# Reading an antibody interface with a RelE family toxin

A phenylalanine hangs from the very end of the target sequence, offering an aromatic ring at a site crowded with arginines. What should an antibody bring to such a surface? The target is a RelE family toxin from a type II toxin-antitoxin system of Methanocalculus, and the binder is an antibody Fv.

Target sequence: MDLYEIHIRKSVEKDIANVPREHVSRILNAVEDLMQNPVPHSARKLSGSVSIYRIRVGEYRILYEVCHEKKQITVVFVRHRRTAYRGF

Starting Fv: VH: QVQLVESGAEVKKPGSSVKVSCKASGGIDEDFALSWVRQAPGQGPEWMGGIIPAEGITKYAPKFQGRVTITADDFAGTVYMELSSLRSEDTAMYYCAKILNPIIDFAMDVWGKGTTVTVSS VL: QSVLTQPPSVSAAPGQKVTISCSGSSSNIGVEPVSWYQQLPGTAPKLLIYDSSSRPSGIPDRFSGSKSGTSATLGITGLQTGDEADYYCGTLDASLGDAEVFGGGTKLTVL

Computed backbone of the complex, before any changes:
């Protein structure tokens, strides 16, 4: 199976910049691993979506979209669990 | 598909407390998020608060802050709402409602049938 | 006094179209997605629209939602007698600490 191409939205660069340095490498490794396996066992598909998934890396939540037709993954956000959920 | 069942109707005296349970069929998984909403007779819904058990996060509407406590028992698959210092204005139908996906939207896609709490002297 | 204002009632004949408005502010509808709920007599609310315009599975496309500025609109085409219900809008309100708020409701009568 061919590798998926990772696309990162401009806002995600800001999200990663807000992550403490000691956690950044784990987050980037988890995102990179999606190239080979876009829906790992730990991924959860979001209800109400066709192709949007979440993975957890420590206290952080990574939201991404998978397009199997184009072999693309678009990272939508990287946020701390305390700020990832609307209304909480 | 999740189903939500609230505990049975209650009649309470002013000044007391009520604790309503909401059992989720299929249990509480890591994506589960739930609201408590009440509706007085002839009125619109009123959000009381919500919980994401796997994240350890609760939130309360300002109107109910200090009177409401929402907790969960992941093993039992049950969420609880306790409202204290009851008064006649608290007479309402109380619903638990599953939040569709709190990352995208705070919309509530699955509702229990509701349970009545009547506060009378 | 409801944070979100809806007309108290609307009516139309079977087969017609209605719209139900929901007026809010820059602290809620202006910056947050809107949801719409149908409440048939004696039942719990049922989600019709989320994310301002999306339909959950099982909701027919004759129900539509939109928002513009600080107002949202629910559209219902091809009215049926089974559509007779109360309809509520809902959204988050930043001035209330991102608490959920609902409109006061609109009773739809199908004549």
């Amino acid at each position: 199976m061919d590798l998926y191409e990772i696309h990162i939205r401009k806002s995600v660069e800001k999200d990663i910049a807000n992550v403490p340095r000691e956690h950044v490498s784990r987050i980037l490794n988890a995102v990179e691993d999606l190239m080979q396996n876009p829906v790992p066992h730990s991924a959860r598909k979001l209800s109400g979506s066709v192709s949007i998934y979440r993975i957890r890396v420590g206290e952080y939540r990574i939201l991404y979209e998978v397009c199997h037709e184009k072999k693309q993954i678009t990272v939508v956000f990287v946020r701390h669990r305390r700020t990832a959920y609307r209304g909480f | 598909q999740v189903q939500l069942v609230e505990s049975g109707a209650e009649v309470k005296k002013p000044g007391s407390s009520v604790k309503v349970s909401c059992k989720a069929s299929g249990g509480i998984d890591e994506d589960f998020a739930l609201s408590w909403v009440r509706q007085a007779p002839g009125q619109g819904p009123e959000w009381m608060g919500g919980i994401i058990p796997a994240e350890g996060i609760t939130k309360y509407a300002p109107k109910f802050q200090g009177r409401v406590t929402i907790t969960a028992d992941d093993f039992a698959g049950t969420v609880y709402m306790e409202l204290s210092s009851l008064r006649s204005e608290d007479t309402a139908m109380y619903y638990c409602a599953k939040i569709l996906n709190p990352i995208i939207d705070f919309a509530m896609d699955v509702w229990g049938k509701g349970t009545t709490v009547t506060v009378s002297s | 006094q409801s944070v979100l204002t809806q007309p108290p009632s609307v009516s139309a004949a079977p087969g017609q179209k209605v719209t139900i408005s929901c007026s809010g502010s820059s602290s809620n509808i202006g910056v947050e997605p809107v949801s719409w709920y149908q409440q048939l007599p004696g039942t719990a609310p049922k989600l019709l629209i989320y994310d301002s315009s999306s339909r959950p599975s099982g909701i027919p496309d004759r129900f539509s939602g939109s928002k513009s500025g600080t107002s949202a609109t629910l559209g219902i085409t091809g009215l049926q007698t089974g559509d007779e219900a109360d309809y509520y809008c809902g959204t988050l309100d930043a001035s209330l600490g991102d608490a959920e708020v609902f409109g006061g409701g609109t009773k739809l009568t199908v004549l």

Every structure and every change in binding here is computed, not measured. Numbering runs sequentially along each chain rather than by an antibody scheme. Binder residues carry VH or VL, and those without a prefix belong to the target. Each design is made from, and compared with, the best so far, called the parent.

At the start, acidic residues in CDR-H1 face R44, R54 and R56. CDR-H2 lies against Y85 and F88, CDR-H3 reaches a nonpolar patch around L46, L63 and F77, and VL meets G48, R86 and G87.

## 1. VH D31Q

Would the VH D31Q design bind the target less well than the parent?

Prediction: No, it is expected to bind about as well.

In CDR-H1, VH D31 rests against R44 and forms salt bridges with R44 and R54. Neutral glutamine only grazes this area, and the contact of VH L100 with S47 and the hydrogen bond from VL Y50 to G48 also go. These losses do not explain the even result, though exposed salt bridges often contribute little because water competes for the charges. The parent stays.

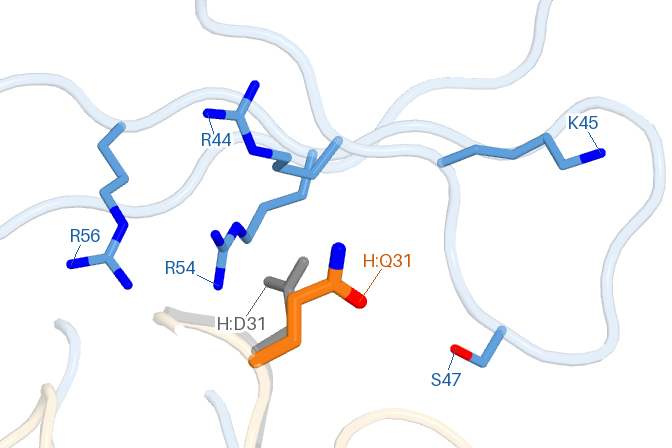
VH D31Q near R44 and R54, with the old side chain in gray, the new one in orange and target residues in blue. Dashes in these pictures mark polar contacts in a single prediction; the text goes by what most predictions agree on, which may be fewer bonds.

## 2. VH I104L

We need a binder at least as good as the parent. Does VH I104L clear that bar?

Prediction: Yes, and its modelled binding surpasses the parent's.

Isoleucine at this CDR-H3 position touches L46. Leucine keeps that contact and also reaches the target's I52. The side chains are equal in size, so shape is the likely reason: leucine branches farther from the backbone and appears to cover more of the nonpolar patch. This design becomes the parent.

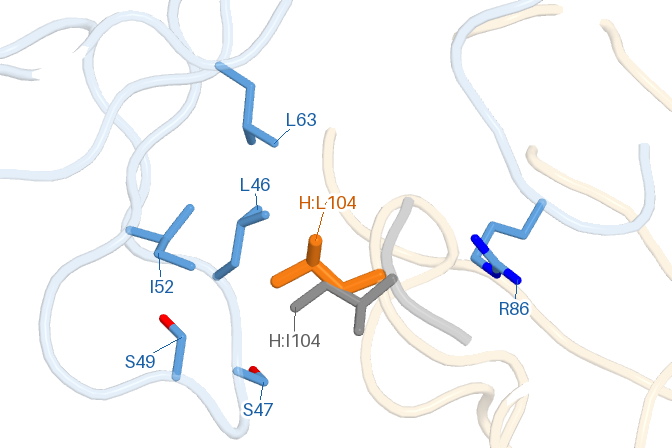
VH I104L beside the target's L46, I52 and L63.

## 3. VH D31E + VH K59R + VH L104D + VL E32V

Does VH D31E + VH K59R + VH L104D + VL E32V help or hurt?

Prediction: It hurts, and the computed loss is large.

VH D104 gives up the leucine's packing against L46 and I52 and puts a charge beside nonpolar side chains. In CDR-L1, VL V32 cannot keep the salt bridge to R86, although VL D98 picks one up. VH E31 still pairs with R54 but no longer with R44, while VH R59 in CDR-H2 stays on F88 and adds a hydrogen bond to the G87 backbone. The aspartate is a plausible culprit, but its effect is not isolated. None of these substitutions is kept.

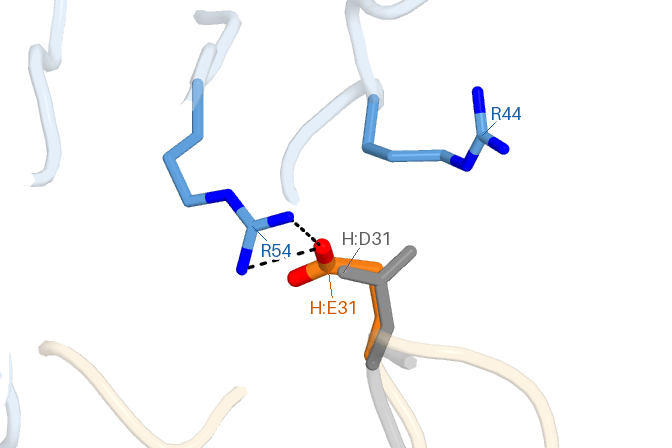
VH D31E with R44 and R54.

## 4. VH I103Y

Will the target be bound less tightly after VH I103Y?

Prediction: No, it is expected to be bound more tightly.

VH I103, in CDR-H3, already sits among L46, R54, L63, F77 and Y85. Tyrosine keeps those neighbors, extends to R61 and A84, and hydrogen bonds to R54. A broad ring with a polar tip seems well suited to a hydrophobic surface bordered by arginines. Nearby, VH E55 gains a salt bridge to R81 and VH L104 reaches L63, while some CDR-H1 and CDR-L3 contacts drop away. The tyrosine is carried forward.

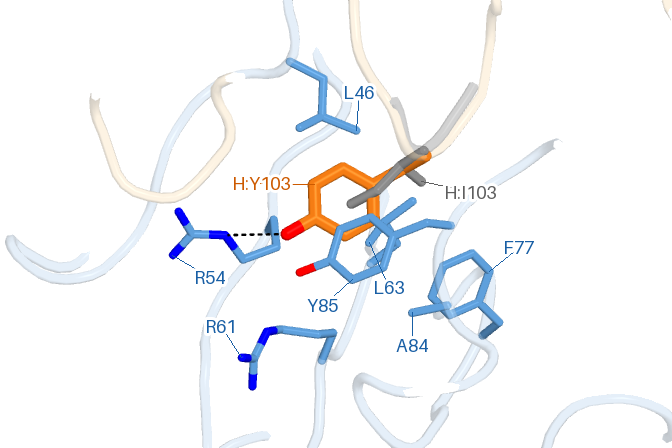
VH I103Y among L46, R54, R61, L63, F77, A84 and Y85.

## 5. VH Y103T

What does VH Y103T do to binding?

Prediction: It greatly weakens modelled binding.

Threonine still touches L46, L63 and F77, but loses R54, R61, A84 and Y85, and VH L104 slips off L63. Both side chains carry a hydroxyl, so why the difference? Probably threonine is too short to fill the space or to bring its hydroxyl to R54. The parent keeps its tyrosine.

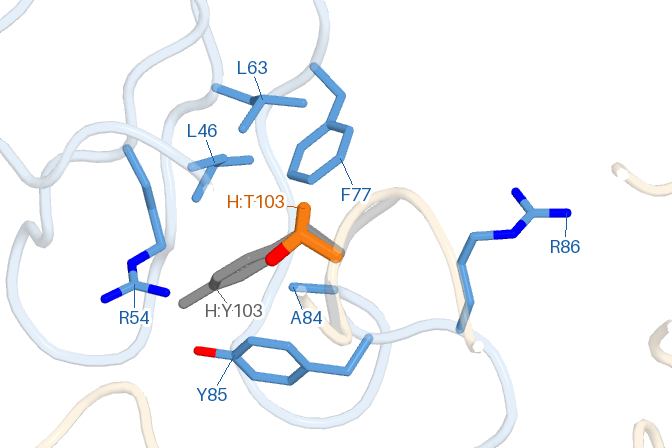
VH Y103T with L46, R54, L63, F77 and Y85.

## 6. VH F106S + VL V31I + VL E32D + VL P33I

Would VH F106S + VL V31I + VL E32D + VL P33I bind less well than the parent?

Prediction: No, it is expected to bind better.

In CDR-H3, VH F106 lies against R86, G87 and F88, whereas serine merely brushes R86. In CDR-L1, VL I33 packs against R86, which the parent's proline only skims, and VL D32 preserves the salt bridge with a shorter side chain. VL I31 makes no lasting contact, and VL D98 comes to rest on G87.

Better packing around R86 may outweigh the lost ring, but no single substitution can take the credit. All four pass into the new parent.

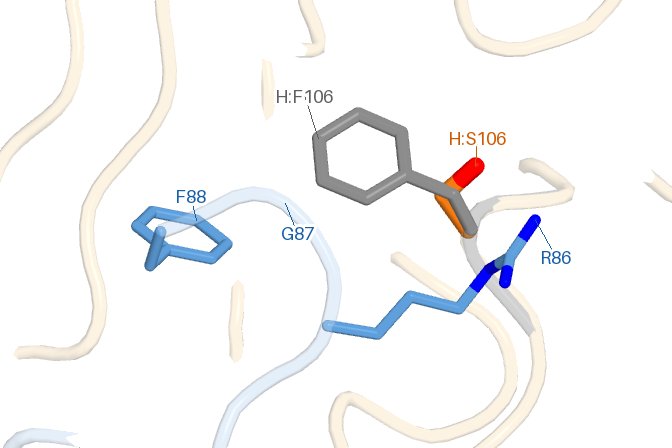
VH F106S next to R86, G87 and F88.

## 7. VL D98P

Suppose we accept nothing weaker than the parent. Does VL D98P qualify?

Prediction: Yes, it matches the parent in computed binding.

Aspartate and proline at this CDR-L3 position both lie against G87, and with proline VL L92 touches G87 too. The aspartate has no salt bridge to the target in this parent, which may be why its charge is dispensable. With no clear gain, the parent stands.

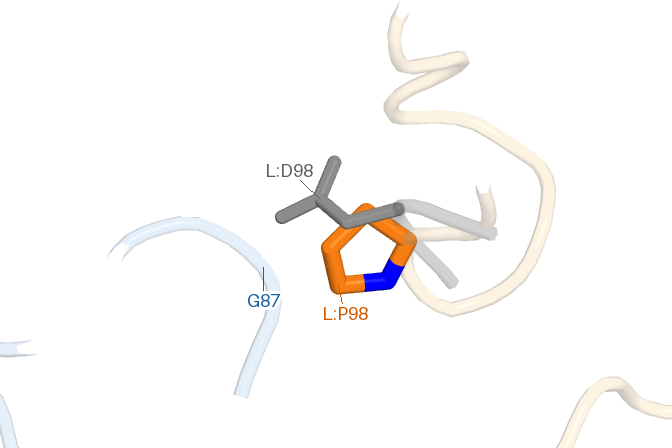
VL D98P beside G87.

## 8. VH I52M

Does VH I52M help or hurt?

Prediction: Neither, as modelled binding stays about level.

Methionine packs against Y85 and F88 from CDR-H2, just as isoleucine does. Elsewhere, VH A33 meets F88 and VH L104 gains a backbone hydrogen bond to R86, while VH Y103 loses a hydrogen bond to Y85 and VL D98 leaves G87. Either hydrophobic side chain seems adequate against these rings. The isoleucine stays.

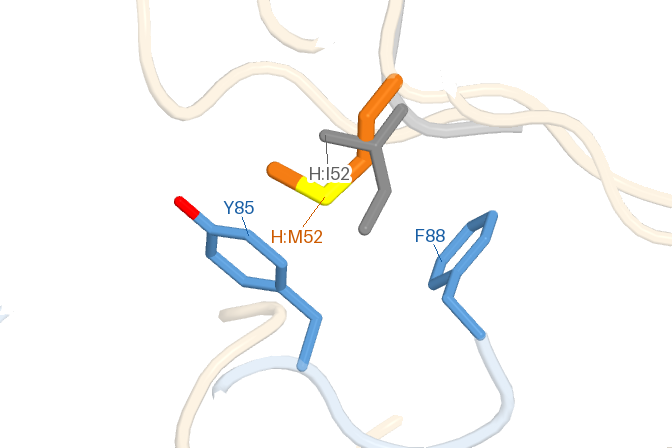
VH I52M with Y85 and F88.

## 9. VL A94G

Will the target be held less tightly after VL A94G?

Prediction: No, it is expected to be held about as tightly.

Neither alanine nor glycine at this CDR-L3 position keeps a contact with the target, so removing the methyl group presumably leaves no gap in the interface. The parent is unchanged.

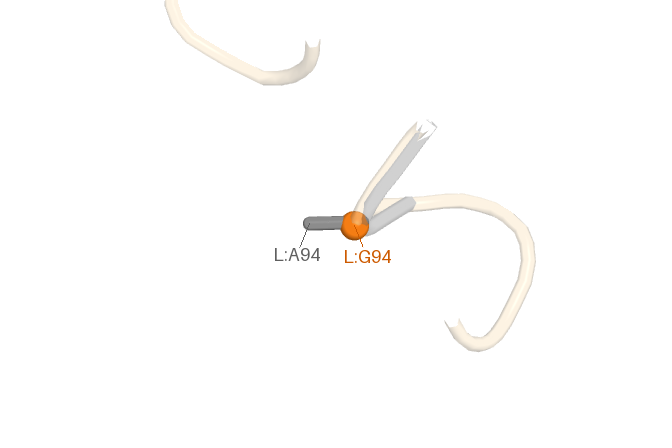
VL A94G, with no target residue near enough to show.

## 10. VH A54L

What does VH A54L do to binding?

Prediction: Nothing notable, and computed binding holds steady.

Leucine adds hydrophobic bulk to CDR-H2, but like alanine it finds no steady partner on the target. Extra surface apparently earns nothing when there is nothing to bury it against. The substitution is not kept.

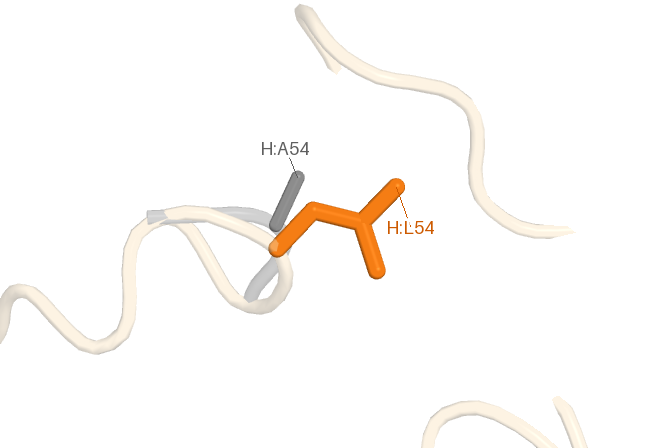
VH A54L, with no target residue within drawing range.

## 11. VH E55L

Would the VH E55L design bind less well than the parent?

Prediction: Yes, it is expected to bind less well.

From CDR-H2, VH E55 forms salt bridges with R61 and R81, a backbone hydrogen bond with R81 and a hydrogen bond with Y85. Leucine retains only packing against Y85. VH Y103 also loses its contact with R61 and its hydrogen bond to R54. Although VH E30 picks up R61 and Y85, the carboxylate at VH 55 seems to support a polar network that leucine cannot. The glutamate remains.

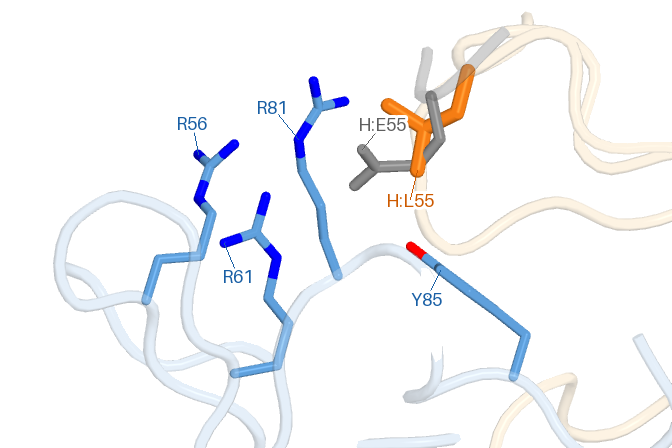
VH E55L among R56, R61, R81 and Y85.

## 12. VL Y50N

We want at least the parent's binding. Does VL Y50N deliver it?

Prediction: No, its modelled binding falls short.

VL Y50 is a framework residue, yet it lies against G48 and hydrogen bonds to its backbone. Asparagine makes no stable contact, and VH L104 loses L46 as well. Glycine leaves its backbone open to a flat ring, and asparagine probably lacks the reach to use it. The parent is retained.

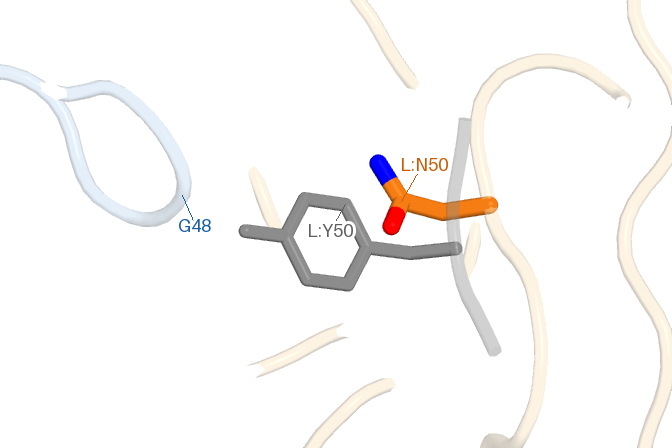
VL Y50N near G48.

## 13. VH G50T + VH Y103I + VH L104I + VL I33V

Does VH G50T + VH Y103I + VH L104I + VL I33V help or hurt?

Prediction: It hurts computed binding badly.

VH T50 in CDR-H2 gains packing against F88, which glycine hardly reaches. However, VH I103 loses R61, A84 and the tyrosine's hydrogen bonds to R54 and Y85. VH I104 leaves L46, I52 and L63, VL V33 lets go of R86, and VH E55 trades its R81 salt bridge for one with R56. The CDR-H3 reversions undo designs 2 and 4, so they likely contribute, though their shares here are unknown. Nothing is carried forward.

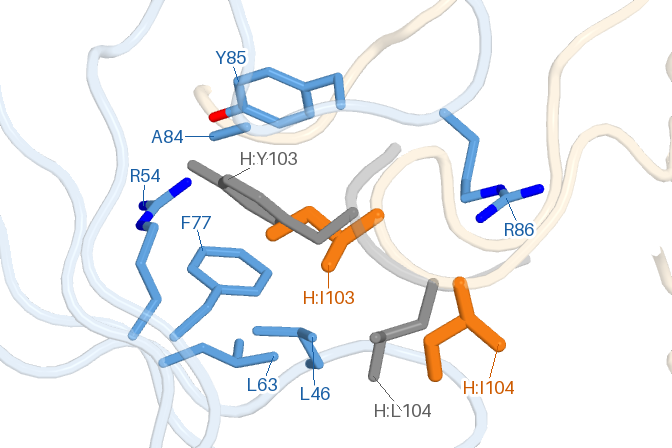
VH Y103I + VH L104I with L46, R54, L63, F77, Y85 and R86.

## 14. VH T58V + VH K59S + VH N101T + VH Y103L

Will the target be bound less tightly after VH T58V + VH K59S + VH N101T + VH Y103L?

Prediction: Yes, weaker binding is expected.

In CDR-H2, VH V58 grazes F88 as threonine does, and VH S59 keeps F88 while adding a hydrogen bond to the G87 backbone. In CDR-H3, VH T101 preserves the asparagine's contacts with L46 and the S47 backbone. VH L103 covers much of the tyrosine's footprint but misses R61 and the hydrogen bonds to R54 and Y85. That loss may explain the result, although the other substitutions cannot be ruled out. The parent stays.

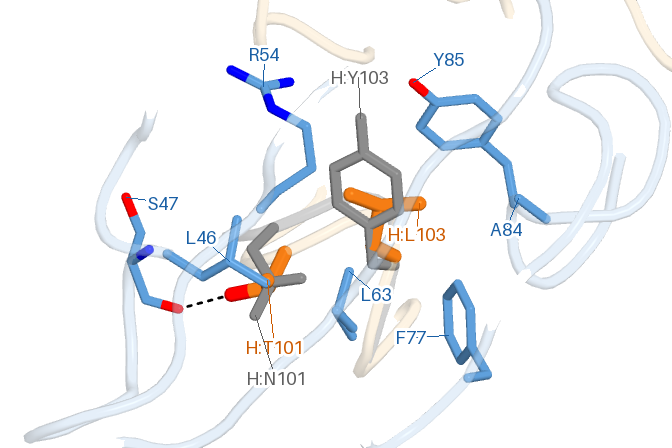
VH Y103L + VH N101T with L46, S47, R54, L63, F77 and Y85.

## 15. VH D29E

What does VH D29E do to binding?

Prediction: Very little, with modelled binding about the same.

VH D29 in CDR-H1 forms a salt bridge with R44, while the longer glutamate has no persistent contact. That bridge appears to matter little, perhaps because VH E30 also pairs with R44. The substitution is not adopted.

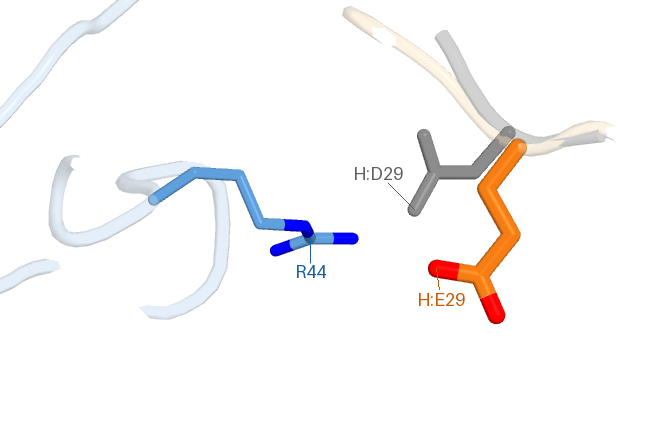
VH D29E near R44.

## What does this target want from a binder?

The best overall is design 6, predicted to bind far better than the start, with a confidently modelled interface. It carries VH I103Y + VH I104L + VH F106S + VL V31I + VL E32D + VL P33I.

Final Fv: VH: QVQLVESGAEVKKPGSSVKVSCKASGGIDEDFALSWVRQAPGQGPEWMGGIIPAEGITKYAPKFQGRVTITADDFAGTVYMELSSLRSEDTAMYYCAKILNPYLDSAMDVWGKGTTVTVSS VL: QSVLTQPPSVSAAPGQKVTISCSGSSSNIGIDIVSWYQQLPGTAPKLLIYDSSSRPSGIPDRFSGSKSGTSATLGITGLQTGDEADYYCGTLDASLGDAEVFGGGTKLTVL

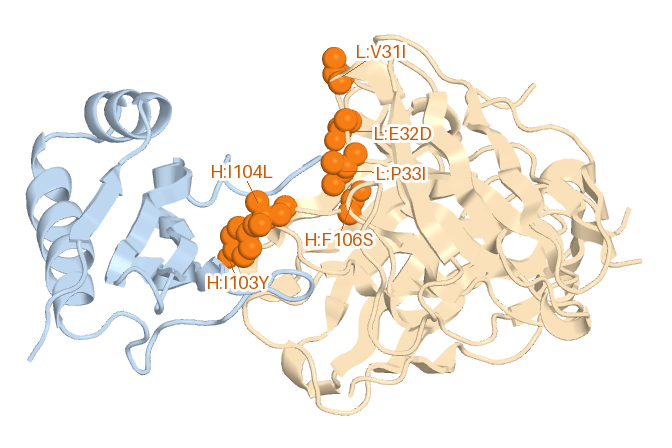
The whole final complex, with the target in pale blue, the binder in pale orange and side chains that differ from the start as orange spheres.

The predictions favor a CDR-H3 that fills the patch around L46, L63 and F77. At VH 103 that means tyrosine, large enough to cover it and able to hydrogen bond at its rim, and at VH 104 a leucine that reaches the target's I52. Around this core they favor glutamate at VH 55, facing R61, R81 and Y85, and tyrosine at VL 50, against G48. At R86 they favor the acid of VL D32 beside the nonpolar VL I33, though only as part of a set with VH S106 and VL I31.

The predictions tolerate methionine in place of isoleucine at VH 52, against Y85 and F88, and are indifferent to the single substitutions tried at VH 29, 31 and 54 and VL 94 and 98. They argue against shrinking VH Y103 or VL Y50, against making VH E55 nonpolar and, less certainly, against placing a charge at VH 104.